# Minibinder mutations against a Bacteroidota toxin

The target is a toxin from Bacteroidota.

Target sequence: MAKIRLSRKAIADLDGIWDYTVETWSEDQAVVYYRQIHTSILGLNRLPAFLEKKYEIIKPGLMGHKVGHHIIFYRKHRDGSIWVVRILHERMDYQRHLKATYGP

Starting binder: ESEADRELRKIVKEMRSLLRAYLASEEEEEDDEEAAGGEEAELYSQVALSPLAVLSELAEGKVSPKTRAWALRLFRRARKLQKKKMAAR

Predicted starting complex, target first:
Amino acid sequence: MAKIRLSRKAIADLDGIWDYTVETWSEDQAVVYYRQIHTSILGLNRLPAFLEKKYEIIKPGLMGHKVGHHIIFYRKHRDGSIWVVRILHERMDYQRHLKATYGP
Amino acid sequence: ESEADRELRKIVKEMRSLLRAYLASEEEEEDDEEAAGGEEAELYSQVALSPLAVLSELAEGKVSPKTRAWALRLFRRARKLQKKKMAAR
């Protein structure tokens, strides 16, 4: 039951990363970068504790893991499943974007 | 056709199959963490992850240029159709 699930907004974040990376760098580089993100998502449930950053101020239980220039924001459930909340650029205003995810 | 080409074609066909099931679904995606545990959430997650598996295989660099171009075209179409359905909800 170690499922990895992505929120609707996290899927949109991935799509935006693809568009940005293709437009800014190249399609070949976007493919490579997405492989990094994919590998990191698949490994979230086995991440050593020192690589997980806690973002408790935003929401209890919220964790983050940096991959390239982005942070995967996720929560872990007792059954080991992962809920990916957002994938945001490291220089974004996390609080504003994550408040929109959890806010009204 | 190399073994890498055959493997990628298999992954792309799986992506397309999942996308067809998703597009045929009348159920909205659940964006609520607690509600997202059923068959619907499984399909949604598979649809979201299968395009990444295509790109991960392409990053290995072992497929022919023709197979690579084909896979990228289908990846782009899958993205477009998924985005359109998500926007309609």
């Amino acid at each position: 039951m170690a499922k990895i699930r992505l929120s609707r907004k996290a899927i949109a974040d991935l799509d935006g990363i693809w568009d940005y990376t293709v437009e800014t760098w190249s399609e070949d580089q976007a493919v490579v970068y997405y492989r990094q993100i994919h590998t990191s998502i698949l490994g979230l449930n086995r991440l050593p504790a020192f690589l997980e950053k806690k973002y408790e101020i935003i929401k209890p239980g919220l964790m983050g893991h940096k991959v390239g220039h982005h942070i995967i924001f996720y929560r872990k459930h007792r059954d080991g499943s992962i809920w990916v909340v957002r994938i945001l650029h490291e220089r974004m205003d996390y609080q504003r974007h994550l408040k929109a995810t959890y806010g009204p | 056709e190399s073994e890498a080409d055959r493997e990628l074609r298999k992954i792309v066909k799986e992506m397309r199959s999942l996308l067809r099931a998703y597009l045929a679904s009348e159920e909205e995606e659940e964006d609520d963490e607690e509600a997202a545990g059923g068959e619907e959430a499984e399909l949604y997650s598979q649809v979201a992850l299968s395009p990444l598996a295509v790109l991960s295989e392409l990053a290995e660099g072992k497929v022919s240029p023709k197979t690579r171009a084909w896979a990228l075209r289908l990846f782009r179409r899958a993205r477009k159709l998924q985005k359109k359905k998500m926007a309609a909800r």

Nothing here is measured at the bench: all structures and outcomes are computed predictions.

## The flanks of the interface

Trial 1 makes the binder mutations L58→F and R68→H, which leave predicted binding about level with the starting design, the first parent. In helix 3, H68 gives up the salt bridge from R68 to target D28. In helix 2, L58 only grazes target V31, and F58 finds no lasting partner. The binder repositions and forms new hydrogen bonds to target R8, which may compensate. Neither mutation is kept.

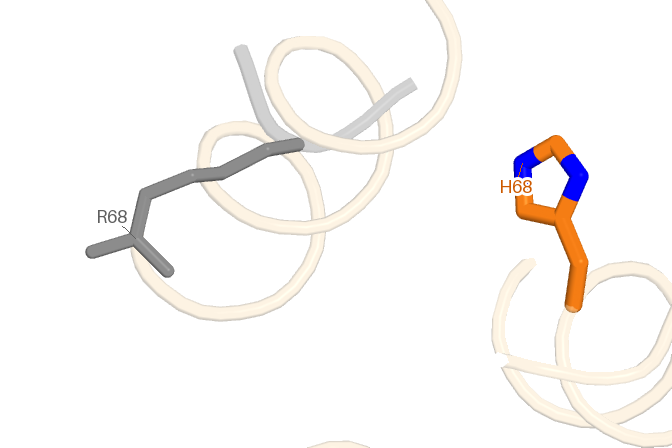
R68→H, with the old binder overlaid on the new pose and no target residue in range; close-ups show old side chains in gray, new ones in orange and target residues in blue. The close-ups each come from a single predicted structure, whose polar contacts are dashed; the text counts only contacts that most of the models share.

Trial 2, Y44→I in helix 2, ties with the parent in silico and is set aside. Y44 rests against target R8 and I11, whereas the smaller isoleucine only brushes I11. The aromatic ring seems dispensable here, perhaps because binder Y22 and S25 gain hydrogen bonds to target R8.

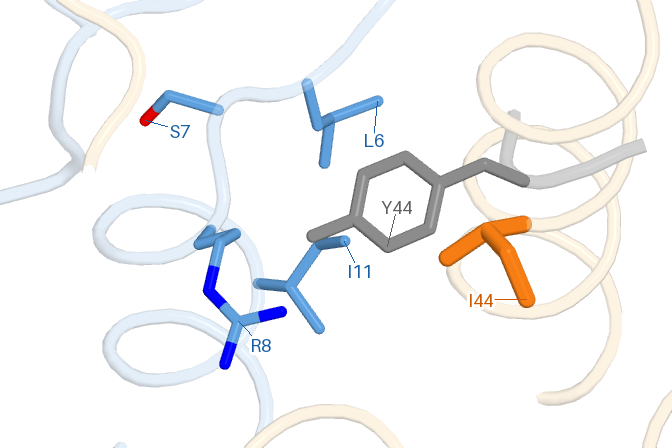
Y44→I beside target L6, S7, R8 and I11.

## The middle and ends of helix 2

In trial 3, L55→M is predicted to boost binding greatly. L55 touches target Y34, while M55 reaches target W18. Methionine's long, flexible side chain probably suits this aromatic surface better than branched leucine. Binder V12 also meets target W18, and binder R9 pairs with target E27. This variant becomes the parent.

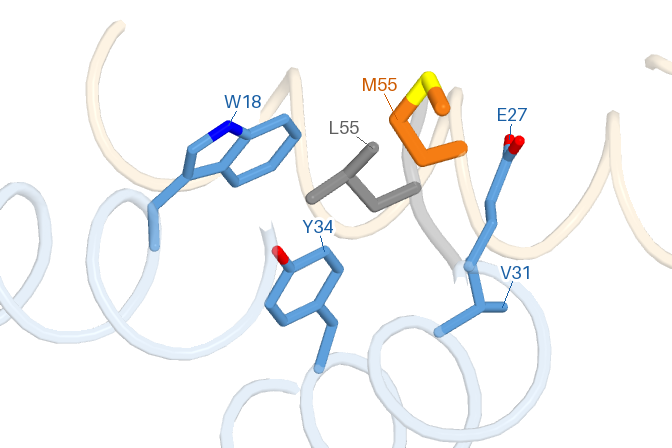
L55→M with target W18, E27, V31 and Y34.

Trial 4 introduces Y44→R and is far inferior by the score. In this parent Y44 only skims target I11, and with arginine no reliable complex emerges. Repulsion from target R8 is conceivable, but no contacts are available to confirm it.

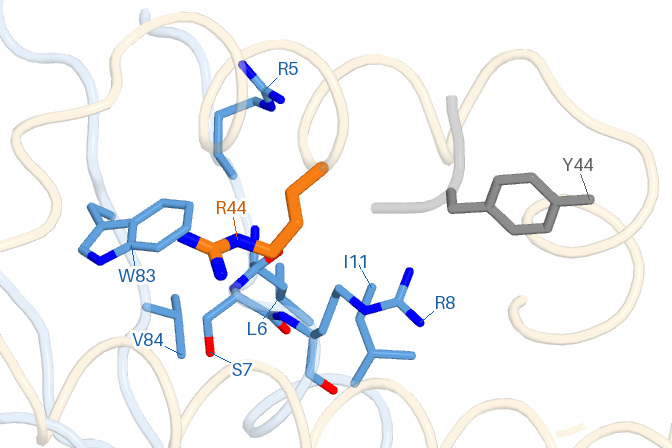
Y44→R overlaid on the parent's pose, near target R5, L6, S7, R8, I11, W83 and V84.

With E60→T, trial 5 underperforms in silico. E60 lies against target R35 and forms a salt bridge with it, which short, neutral threonine cannot do. Contacts in the binder's loop also rearrange, so the bridge may not be the whole explanation.

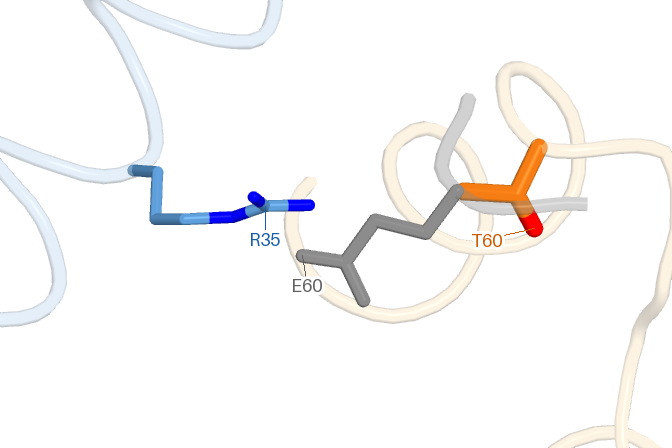
E60→T beside target R35.

## The surface around target D15 and W18

Trial 6 combines R16→M with Y44→R and is more likely to bind, by the model. In helix 1, R16 bridges to target D15 and D19 and touches W18; M16 has no persistent contact. The binder shifts, and R44 lies along target R8 and I11 despite sharing R8's charge. Binder E42 gains a salt bridge to target K3, and binder L49 reaches target I4.

Since Y44→R alone fares badly, its effect evidently depends on position 16, possibly through the altered pose. R16→M is not tested alone. Both mutations enter the parent.

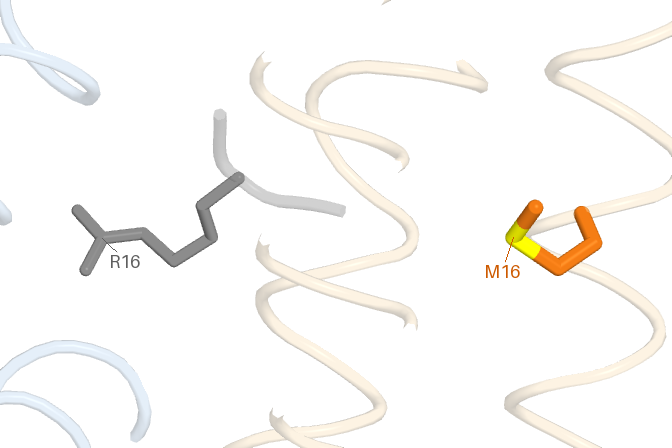
R16→M, with the old binder overlaid on the new pose and no target residue close enough to draw.

Trial 7 pairs F75→W with R79→G, which together are predicted to diminish binding sharply. In the parent's helix 3, F75 nestles against target W18 and Y34, while R79 touches W18 and bridges to target D15 and D19. The variant has no dependable placement. Tryptophan may crowd the site and glycine may loosen the helix, but their effects cannot be separated.

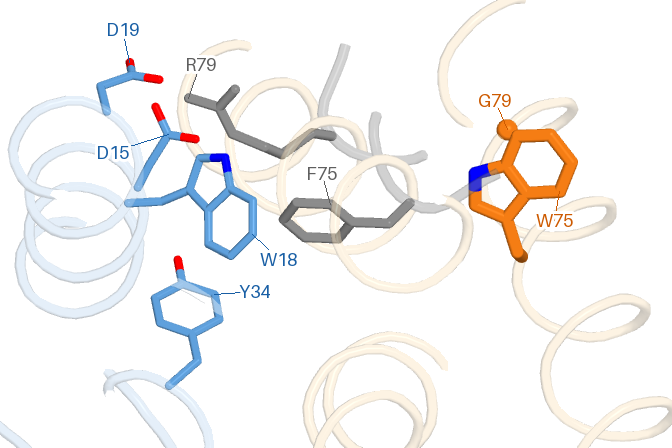
F75→W and R79→G overlaid on the parent's pose, with target D15, W18, D19 and Y34.

The mutations E60→R and K83→P make trial 8 much less likely to bind, by the model. R60 turns a salt bridge with target R35 into a meeting of like charges. P83 loses the lysine's bridge to target D15 and may distort helix 3. Binder R44 also leaves target R8 and I11. Either mutation could be responsible.

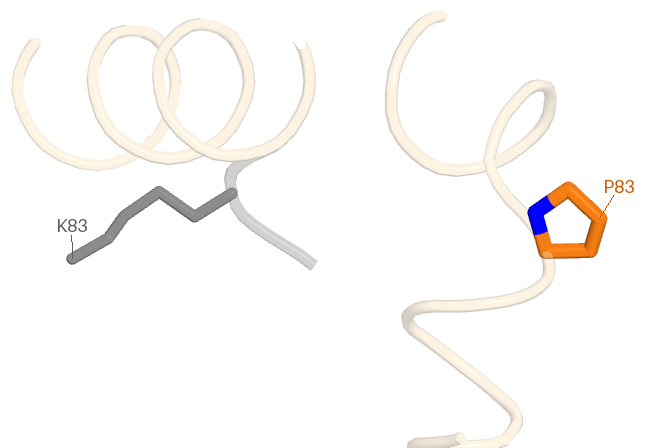
K83→P, with the old binder overlaid on the new pose and no target residue within drawing range.

## The hydrophobic center and its rim

Trial 9, A48→S in helix 2, underperforms badly in silico. Both side chains touch target I11, but serine brings a hydroxyl to a nonpolar surface, which plausibly unsettles the fit. Further along the helix, L49 loses target I4, L52 loses target I37 and S56 moves off target R35.

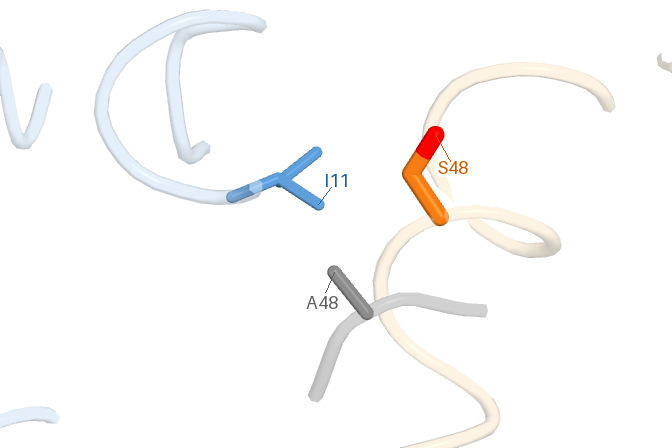
A48→S against target I11.

Trial 10 applies L58→I and F75→K and falls far below the parent by the score, yielding no trustworthy complex. L58 has only a glancing contact with target V31, whereas F75 sits against target W18 and Y34. Placing a charge among those rings is the likelier cause, though this trial does not isolate it.

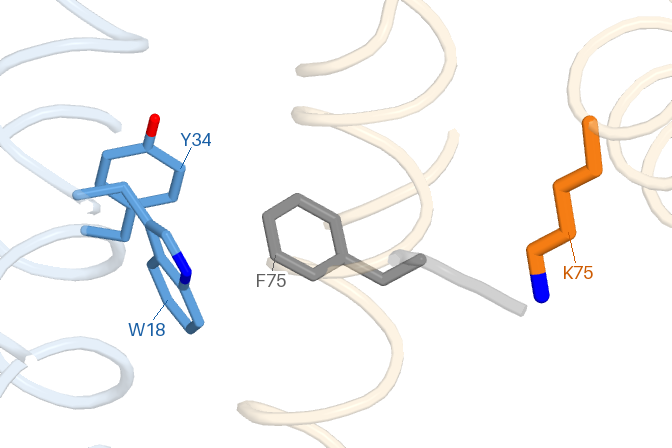
F75→K overlaid on the parent's pose, beside target W18 and Y34.

In trial 11, A53→L and R79→N leave predicted binding essentially unchanged, and the parent stays. L53 loses alanine's faint contact with target H38. N79 merely skims target D15, giving up the arginine's salt bridges and its contact with target W18. New contacts, including binder M55 with target R35 and binder L58 with target V31, may offset the losses.

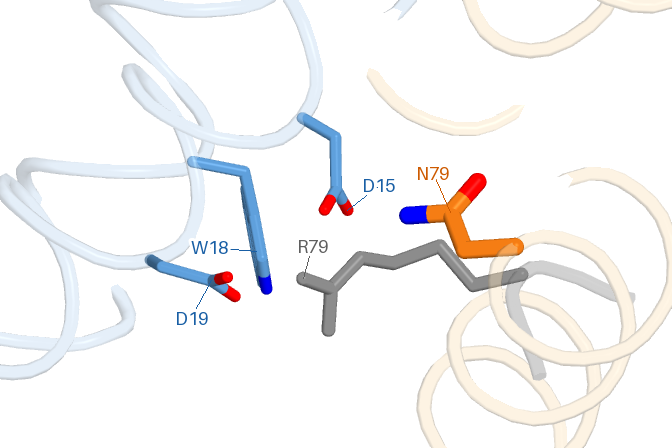
R79→N near target D15, W18 and D19.

Trial 12 repeats E60→T on the current parent, performs comparably in silico and is not adopted. The bridge to target R35 disappears again, but binder L52 now meets R35, and binder A48 and L49 engage target H38. Compared with trial 5, this suggests that the bridge's value depends on how the rest of helix 2 settles.

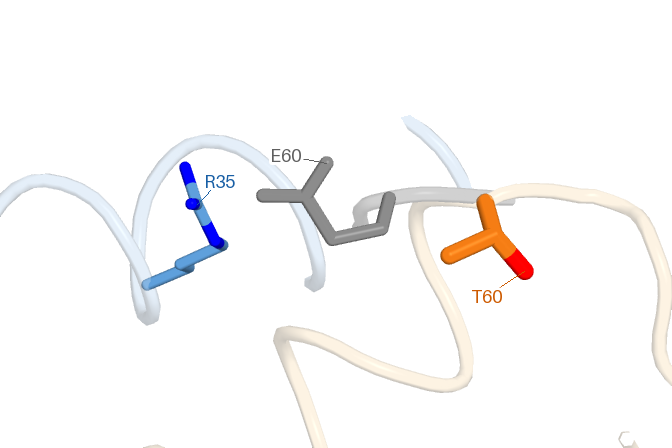
E60→T next to target R35.

F75→M, alone in trial 13, is predicted to diminish binding severely. Methionine does not maintain the ring's contacts with target W18 and Y34. The binder moves, and its loop loses contacts with target R5 and W83. Hydrophobicity alone therefore seems insufficient, and phenylalanine's flat shape probably matters.

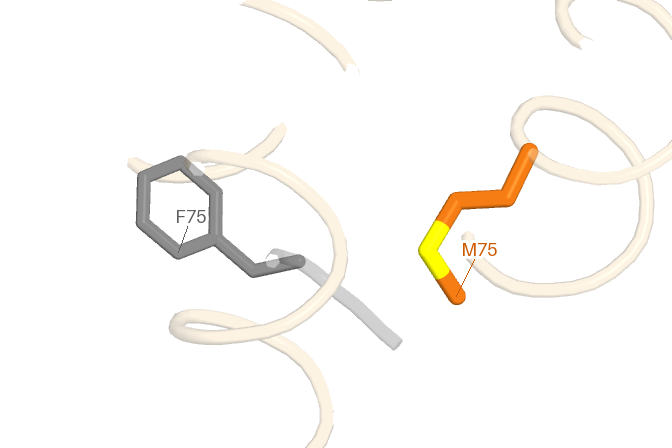
F75→M, with the old binder overlaid on the new pose and no target residue near enough to show.

Trial 14 joins E34→Y to L52→W and is markedly inferior by the score. In the binder's loop, E34 bridges to target R75, hydrogen bonds to H77 and R5, and lies against W83; Y34 retains only a contact with target H77. Binder L52 fits among target L14, Y34, I37 and H38, of which the bulkier tryptophan keeps L14 and H38. Either loss could explain the result.

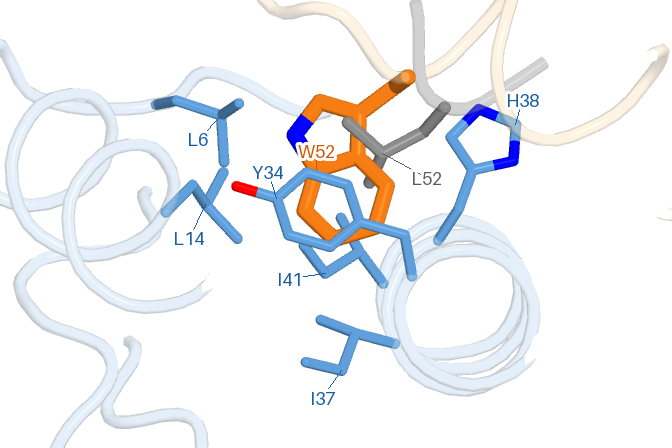
L52→W among target L6, L14, Y34, I37, H38 and I41.

## Charged and polar surfaces

Trial 15, L72→E in helix 3, is far less likely to bind, by the model. L72 leans on target E27, so glutamate would set one negative charge against another. No credible complex is obtained, leaving that repulsion an inference.

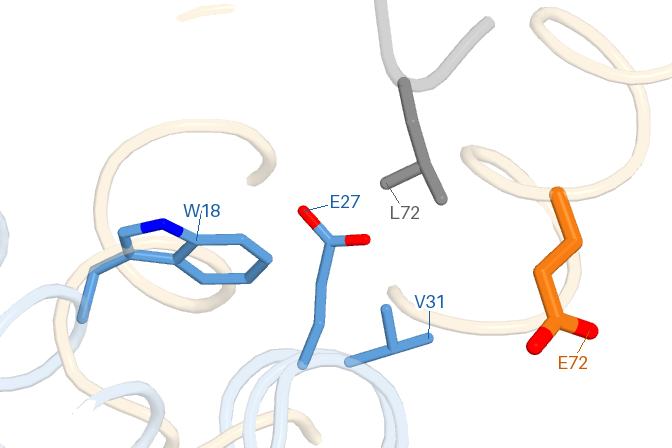
L72→E overlaid on the parent's pose, with target W18, E27 and V31.

With S56→D in helix 2, trial 16 underperforms by a wide margin in silico. S56 tucks against target R35 and hydrogen bonds to target H38. Aspartate might seem a good partner for arginine, yet the variant cannot be placed reliably. The site may be too tight for a larger, charged group.

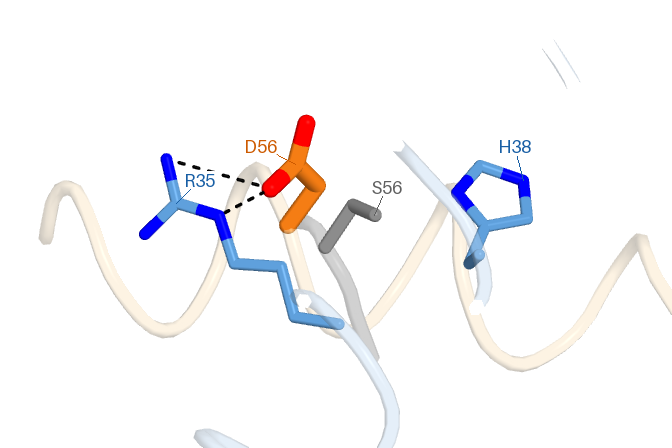
S56→D beside target R35 and H38.

Trial 17 introduces P51→K in helix 2 and is superior by the score. Proline makes no sustained contact, whereas lysine forms a salt bridge with target D15. Binder R79 also gains a hydrogen bond to that residue's backbone. The added charge pairing, and perhaps a more regular helix, apparently outweigh lost contacts with target I37 and I41. The mutation is kept.

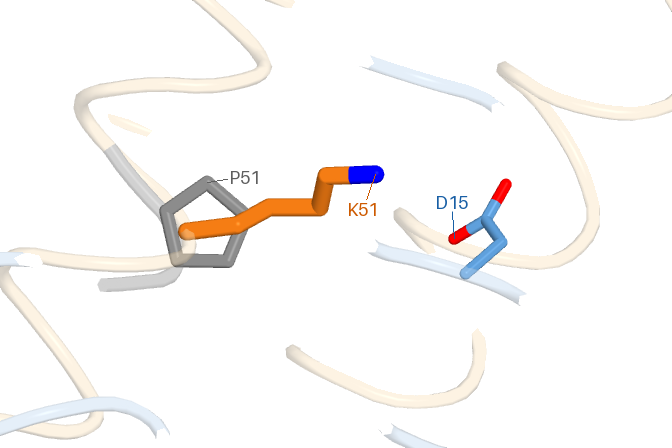
P51→K with target D15.

## The complete interface

The best design overall carries R16→M, Y44→R, P51→K and L55→M. It is confidently placed on the target and is predicted to bind far better than the starting binder.

Final binder: ESEADRELRKIVKEMMSLLRAYLASEEEEEDDEEAAGGEEAELRSQVALSKLAVMSELAEGKVSPKTRAWALRLFRRARKLQKKKMAAR

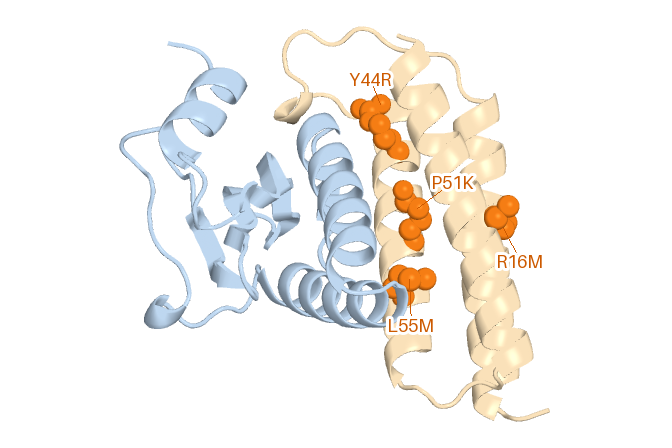
The final complex, with the target in pale blue, the binder in pale orange and mutated side chains as orange spheres.

The predictions favor a closely fitted nonpolar center. Binder M55 and F75 cover target W18 and Y34, with flexibility suiting position 55 and phenylalanine suiting position 75. Small, nonpolar A48 faces target I11, and binder L52 fits against target L14, Y34 and H38.

Around this center, they favor complementary charge, notably binder K51 opposite target D15 and a small hydrogen-bonding S56 at target H38. Binder E34 pairs with target R75, although its contribution is not isolated. The bridges from binder E60, R68 and R79 appear replaceable in some settings, and R44 is favored only alongside M16.

The changes to avoid, by these predictions, are serine at binder position 48, acidic residues at 56 or 72, and replacement of F75. Extra bulk at 52, positive charge at 60 and proline at 83 are also suspect, though each is tested only with a second mutation.